# Designing a minibinder for molybdenum cofactor biosynthesis protein B

The target is molybdenum cofactor biosynthesis protein B.

Target sequence: MSWKVAILTASDRGFRGEREDTSAQVIRELVEEEIQGEIIEYRVVPDEMDEIMAALIEMTDYHKADLILTTGGTGLGPRDVTPEATVSVIDREAPGFAEAMRMKSVEKTPRAMLSRAVCGIRGNTLIVNLPGSPKGVHENLAVIIEQLPHALGILSGREGDHG

Starting binder: MRDPEKEIKKYLKKLKKAKNPEEFFELLRKLFKLVGEFLGEPEEYREIKKEIDRLVKKFRKRR

Predicted starting complex, target first:
């Protein structure tokens, strides 16, 4: 069985084609290797509330992703709006994922405390914010990735998951 | 031009009429951009989001 995963990169420079999206590649590799997920949608948008919100709704409601992994826009900069866009479209928060990621990441770098990443649920889709850097993506996703199949099983109603 | 409330209603009406996903989500992006330009506050998206969720559900039922 294959989980349907969408990747959303929020990056002004990525949107303008000025940077290779190495962070999205890390996400793809971990999803495919660790949870046997299928990337059904990948999009790069500018760091704009309207673009992020619309993409999240499309990925959830039209593409029916089981999981959306975002990268970028979680820091303290004035254009870092991914957490606010995420909160605006979710039905309820799933705070344990973000808490675990921050707790473990602070052990490796105090800079992790600057993250404003959120995690939440829209319909049957789990949305998880990840940092913008490839290293941050790898480190944070690694913290939670083994729990994602169980969480997705619960959200999708495949309740026979024992492990 | 027109006041923000009238422009928002115009886009909501267009969303109701959209026939394919590309048109629907392009209009949605423009609606959120309009809300941000006129109101500039994330809280304003929340009120529009409720109506959008109803329209998204309705759009999907027609398929």

All structures and binding effects described here are predicted by computation, not measured in a laboratory.

## R29I

Suppose someone swaps R29I into the starting binder, the first template. Is that a predicted upgrade for binding?

No, a downgrade. Arg29, on the binder's second helix, lies against target Glu51 and forms a salt bridge with it. Isoleucine is shorter and uncharged, and the mutant cannot be placed reliably on the target. This acidic spot probably favors a positive partner. The template is unchanged.

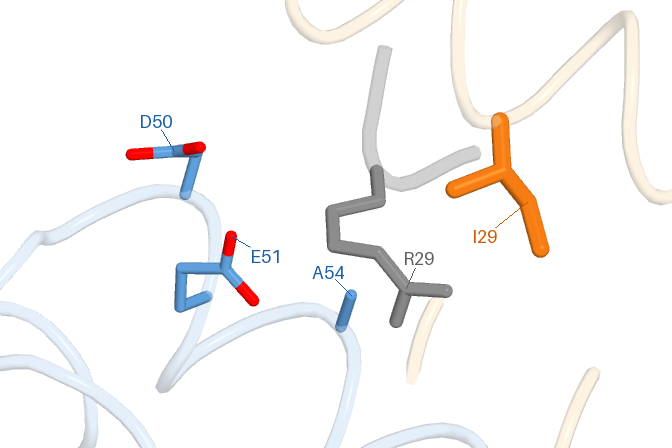
R29I overlaid on the template's pose near target Asp50, Glu51 and Ala54, with the old side chain gray, the new one orange and target residues blue. In every panel, a dashed line is a polar contact in that particular model; a bond that most other predictions lack is treated as absent in the text.

## G36Q/V56L/R60L

Briefly, what does G36Q/V56L/R60L do to predicted binding?

It improves it greatly, and this mutant becomes the template. Gln36 reaches target Met49, where glycine had no steady contact. On the third helix, Leu56 rests against target Asp61, as valine did. Leu60 gives up arginine's hydrogen bond to the Asp61 backbone, but leaves the like-charged target Lys64 and settles against Asp61 and Tyr62.

Elsewhere, binder Arg29 gains a salt bridge to target Asp50, and binder Asp53 no longer sits close to target Asp61. Added packing and reduced repulsion are plausible causes, though no single edit can take the credit.

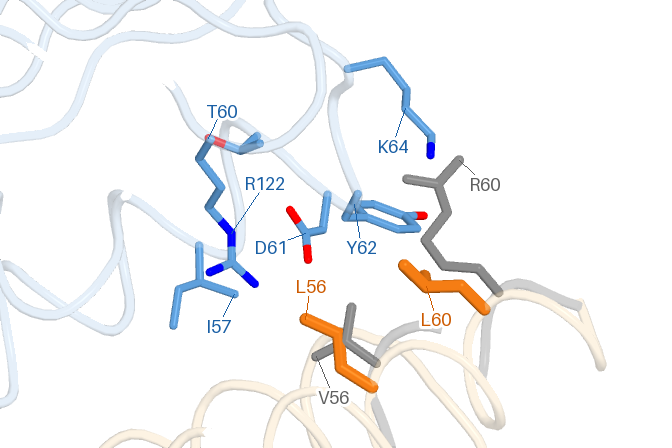
R60L and V56L, with target Ile57, Asp61, Tyr62 and Lys64.

## F25Y/R29L/F32L

Is any binding penalty expected from F25Y/R29L/F32L?

Yes, a large one, so the template stays. Binder Phe25 normally covers target Ile57, Glu58 and Tyr62, while Phe32 lies across Asp50, Met53, Ala54 and Ile57. The edits add a hydroxyl to the first ring, replace the second with a smaller side chain and remove the charge of Arg29 between them. No dependable pose emerges, perhaps because the center of the interface changes so much at once.

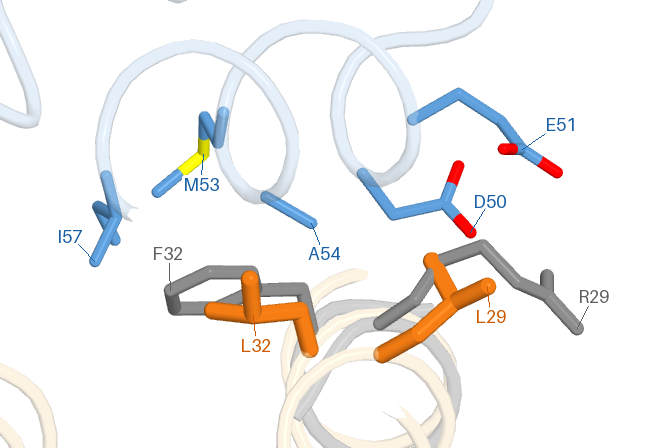
F32L and R29L, with target Asp50, Glu51, Met53, Ala54 and Ile57.

## R29Y/D53R

Would swapping in R29Y/D53R be an upgrade for modelled binding?

No, a steep downgrade. The binder adopts a different pose, in which Tyr29 hydrogen-bonds to target Arg43 and Glu58 in place of arginine's bridges to Asp50 and Glu51. Binder position 53, whose aspartate paired with target Arg122, now presses an arginine against target Met49, Asp50 and Met53. Losing the charge pairs may unseat the original arrangement. Neither edit is kept.

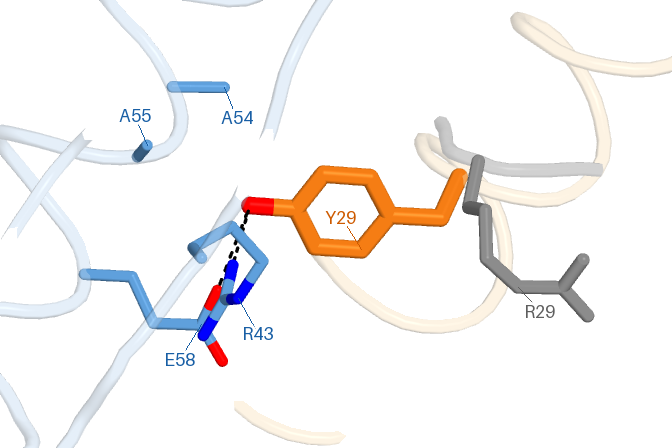
R29Y, with the old binder overlaid on the mutant's pose, near target Arg43, Ala54 and Glu58.

## F25H/G40K

In short, how does F25H/G40K affect computed binding?

It impairs it severely, leaving no trustworthy pose, and is dropped. Histidine is smaller and more polar than binder Phe25, so it is probably a poorer cover for target Ile57 and Tyr62. Binder Gly40 has no steady target contact, but replacing a glycine near the start of the third helix could also disturb the fold.

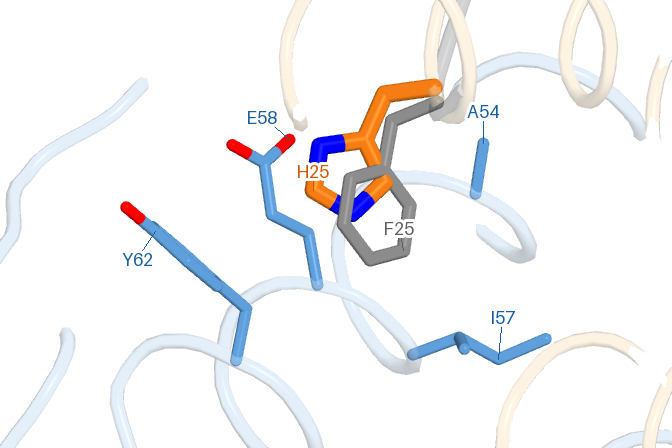
F25H overlaid on the template's pose, with target Ile57, Glu58 and Tyr62.

## L39P

Does L39P carry a predicted binding penalty?

None; it is a bonus, and Pro39 joins the template. Neither leucine nor proline holds a contact with the target here, and the salt bridge from binder Asp53 to target Arg122 is lost, so the contacts do not explain the gain. Proline often suits the beginning of a helix and may help set the angle of the third one.

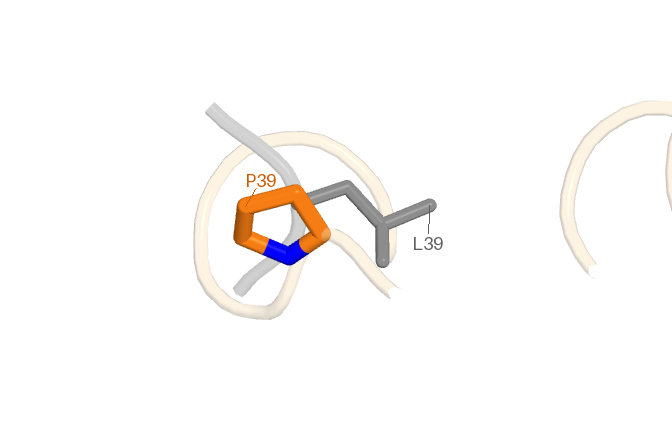
L39P, with no target residue close enough to be drawn.

## F25N/Q36S/L56V

Suppose the template takes F25N/Q36S/L56V. Is binding predicted to improve?

No, it falls sharply, and the template stands. Each edit shrinks a contacting side chain: binder Phe25 over target Ile57, Glu58 and Tyr62, Gln36 at Met49, and Leu56 at Asp61. The mutant's placement is uncertain. Since the starting binder docks with Val56, the loss of the aromatic ring is a likelier suspect.

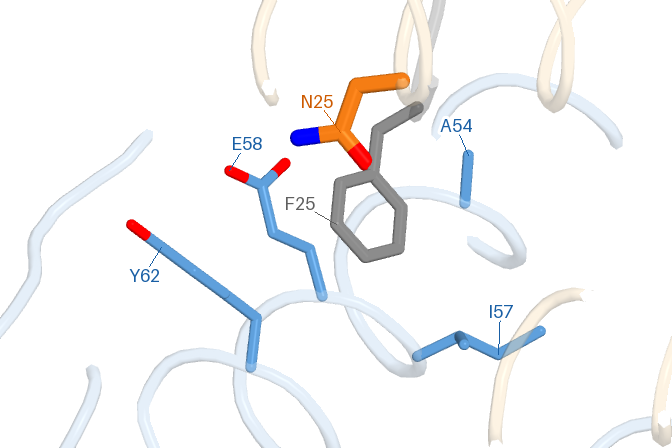
F25N overlaid on the template's pose, beside target Ile57, Glu58 and Tyr62.

## R29H/F32I/L56N

Briefly, what is the forecast for binding with R29H/F32I/L56N?

It is badly impaired, with no convincing docked structure. Histidine is mostly neutral and lacks arginine's reach toward target Asp50 and Glu51. Isoleucine offers less surface than binder Phe32 to target Met53 and Ile57, and asparagine puts a polar group where Leu56 meets target Asp61. Any of these could contribute, and all are discarded.

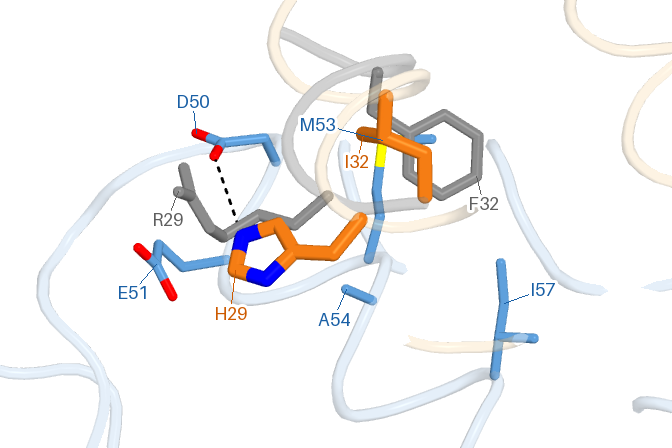
F32I and R29H, with target Asp50, Glu51, Met53 and Ile57.

## R29H/Q36L/L56N

Is there a modelled cost to binding from R29H/Q36L/L56N?

Yes, a heavy one, and the template is retained. Binder Phe32 is intact this time, yet the pose remains unresolved. That casts suspicion on the edits shared with the previous mutant, R29H and L56N. Leu36 might seem a natural neighbor for target Met49, but its own effect cannot be separated out.

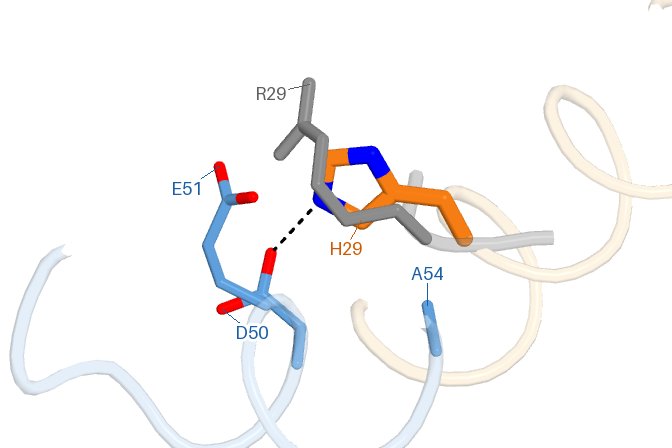
R29H, with target Asp50, Glu51 and Ala54.

## F25Q/R29K/R63M

If someone introduces F25Q/R29K/R63M, is that an expected upgrade for binding?

No, a major downgrade, and none of it carries forward. Lysine preserves the charge at binder position 29, but glutamine replaces the Phe25 ring, and methionine lacks the group with which the binder's terminal Arg63 hydrogen-bonds to target Tyr62. The mutant finds no credible pose. Keeping the charge is not enough in this combination, although lysine alone remains untested.

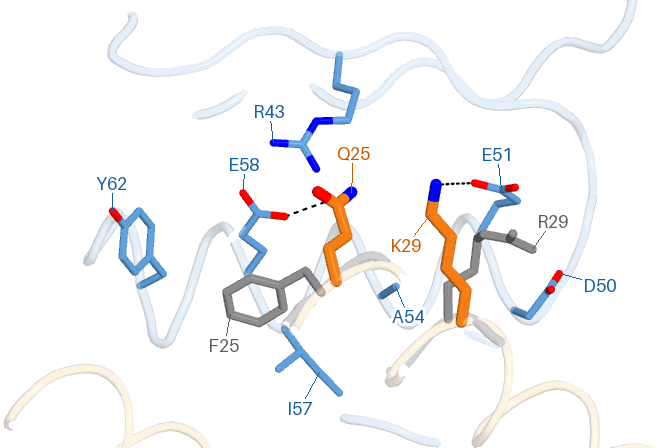
R29K and F25Q, with target Asp50, Glu51, Ile57, Glu58 and Tyr62.

## P21K/L28I

In brief, what does P21K/L28I mean for predicted binding?

It impairs it, so the template stays. Lys21 keeps proline's contact with target Tyr62 and adds a salt bridge to Glu58. However, Ile28 loses leucine's contact with target Ile57 and only grazes Ala54, while binder Phe32 slips off Ala54. Binder Asp53 regains target Arg122 but also approaches the like-charged Asp61. The added salt bridges apparently do not make up for a looser hydrophobic fit.

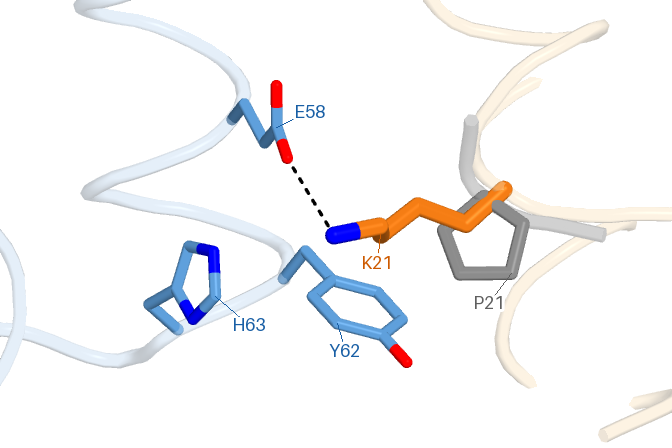
P21K, with target Glu58, Tyr62 and His63.

## R29L/R63A

Is binding predicted to pay a penalty for R29L/R63A?

Yes, a large penalty, and both edits are rejected. Leu29 still touches target Asp50, Glu51 and Ala54, but cannot form salt bridges. Binder Lys33 takes over the pairing with those acids, without rescuing the mutant. Ala63 also loses the hydrogen bond to target Tyr62, so blame may be shared. Together with R29I, this suggests that nonpolar bulk is a poor substitute for Arg29.

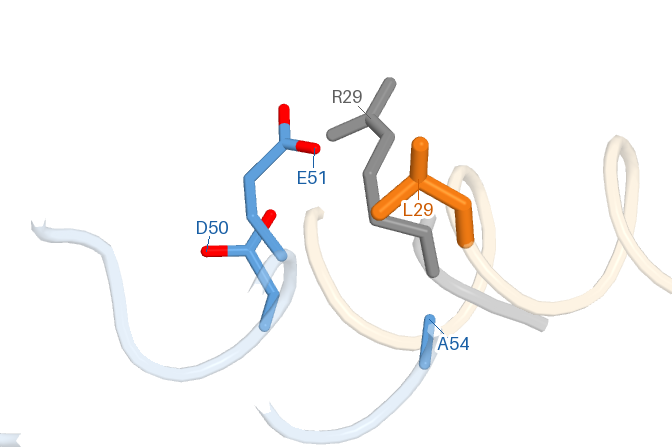
R29L, beside target Asp50, Glu51 and Ala54.

## K33D/D53K/L60K

Suppose someone tries K33D/D53K/L60K. Does computed binding get an upgrade?

No, a severe downgrade, and the template holds. Binder Lys33 lay against target Asp50, whereas Asp33 has no lasting contact, plausibly because the acids repel. The pose shifts: Lys53, replacing an aspartate near target Arg122, now pairs with Asp50. Lys60 abandons leucine's place at target Asp61 and Tyr62 for Met53 and Ser88, with a backbone hydrogen bond to Arg122. The altered charges seem to steer the binder away from its earlier fit.

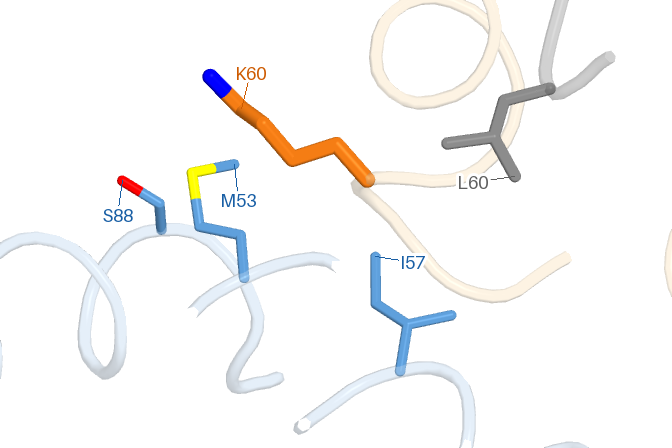
L60K, with the old binder overlaid on the mutant's pose, near target Met53, Ile57 and Ser88.

## Q36K

Briefly, how does predicted binding respond to Q36K?

It weakens, so Gln36 is kept. Both side chains rest on target Met49, and the contacts offer no clear explanation. Lysine gains no salt bridge despite the nearby target Glu48 and Asp50, so it may bring a charge to the interface without a partner to compensate.

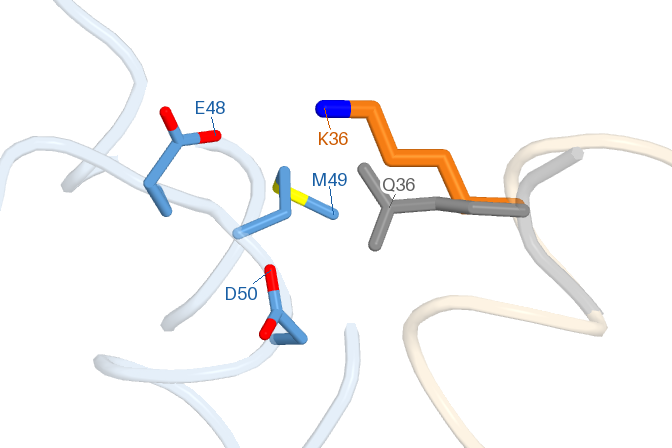
Q36K, with target Glu48, Met49 and Asp50.

## V35I/K49R

Does V35I/K49R come with an expected binding penalty?

No, with a bonus, and this mutant is the new template. Binder Lys49 only brushes target Ser88, whereas arginine hydrogen-bonds to its backbone, despite lying near the positive target Arg122. Arginine's broad tip is well suited to backbone carbonyls, which could explain the gain. Position 35 makes no steady target contact before or after, but isoleucine might contribute through the binder's own packing.

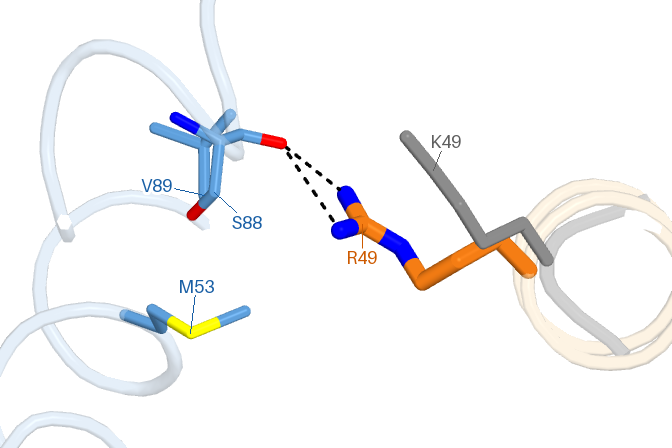
K49R, with target Met53, Ser88 and Val89.

## E7I/G40E

Would E7I/G40E be a predicted upgrade for binding?

No, a large downgrade, and the template is unchanged. Neither binder position engages the target with either residue, and binder Asp53 even recovers its salt bridge to target Arg122. The contacts leave the loss unexplained. This is another unfavorable mutant lacking Gly40, hinting that the fold depends on that glycine, though it is never edited alone.

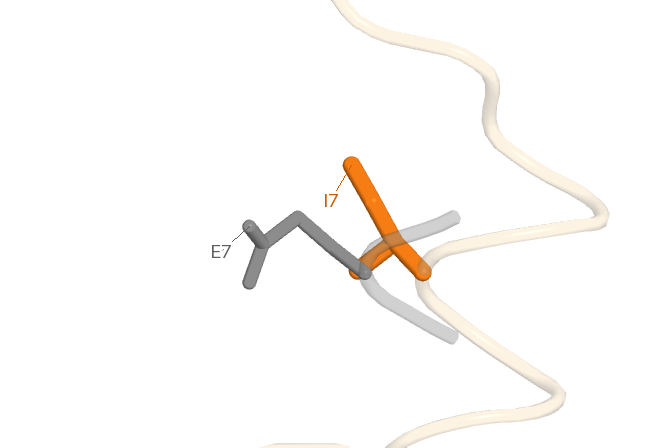
E7I, with no target residue near enough to be drawn.

## I8V/P42Q/R46P

In short, what does I8V/P42Q/R46P do for modelled binding?

It improves it, and all three edits are kept. None of these positions, in the first and third helices, has a steady target contact before or after. Binder Tyr45, however, now lies against target Met53 and Ser88 and hydrogen-bonds to the Ser88 backbone. Moving a proline from position 42 to 46 may reshape the third helix to allow this, but the edits are not tested separately.

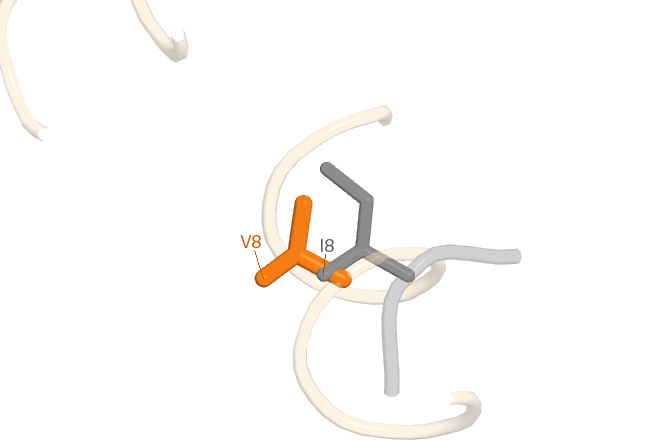
I8V, with no target residue within drawing range.

## What the target wants from a binder

The best design carries I8V/V35I/G36Q/L39P/P42Q/R46P/K49R/V56L/R60L. It is predicted to bind far better than the starting binder, with a confidently modelled interface.

Final binder: MRDPEKEVKKYLKKLKKAKNPEEFFELLRKLFKLIQEFPGEQEEYPEIRKEIDRLLKKFLKRR

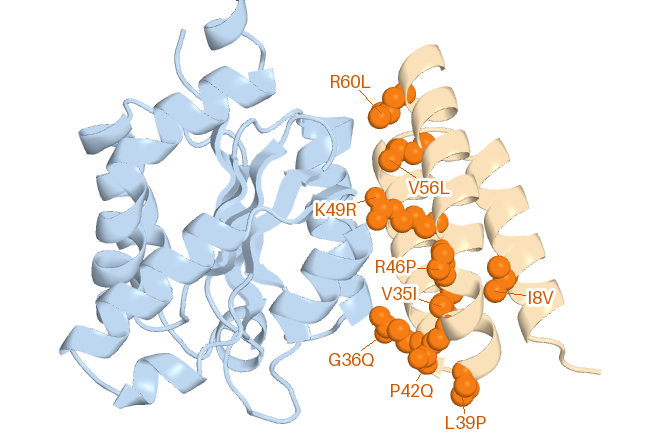
The whole final complex, with the target pale blue, the binder pale orange and side chains that differ from the start as orange spheres.

The predictions favor a hydrophobic center on the binder's second helix, with Phe25, Leu28 and Phe32 gathered around target Ile57 and the rings extending to Tyr62 and Met53. Beside it, they favor arginine at binder position 29, paired with target Asp50 in an acidic patch that Lys33 also touches. Binder Pro21 meets target Tyr62 at one end, and neutral Gln36 is preferred to lysine against target Met49 at the other.

On the third helix, the favored design uses hydrogen-bond donors, Tyr45 and Arg49, to engage the target backbone around Ser88. Arg49 also reaches the backbone of target Val89 and Ile90 and pairs with Asp91. Nonpolar Leu56 and Leu60 cover target Asp61, with Leu60 extending to Tyr62. Binder Asp53 pairs with target Arg122, although that bridge comes and goes without tracking the outcomes.

The predictions argue against replacing Arg29 with an uncharged residue. With less certainty, because the edits come in groups, they also disfavor smaller or more polar replacements for the phenylalanines, charge reversals at binder positions 33 and 53, and loss of Gly40. Positions outside the interface deserve attention too, as the predicted gain from Pro39 shows.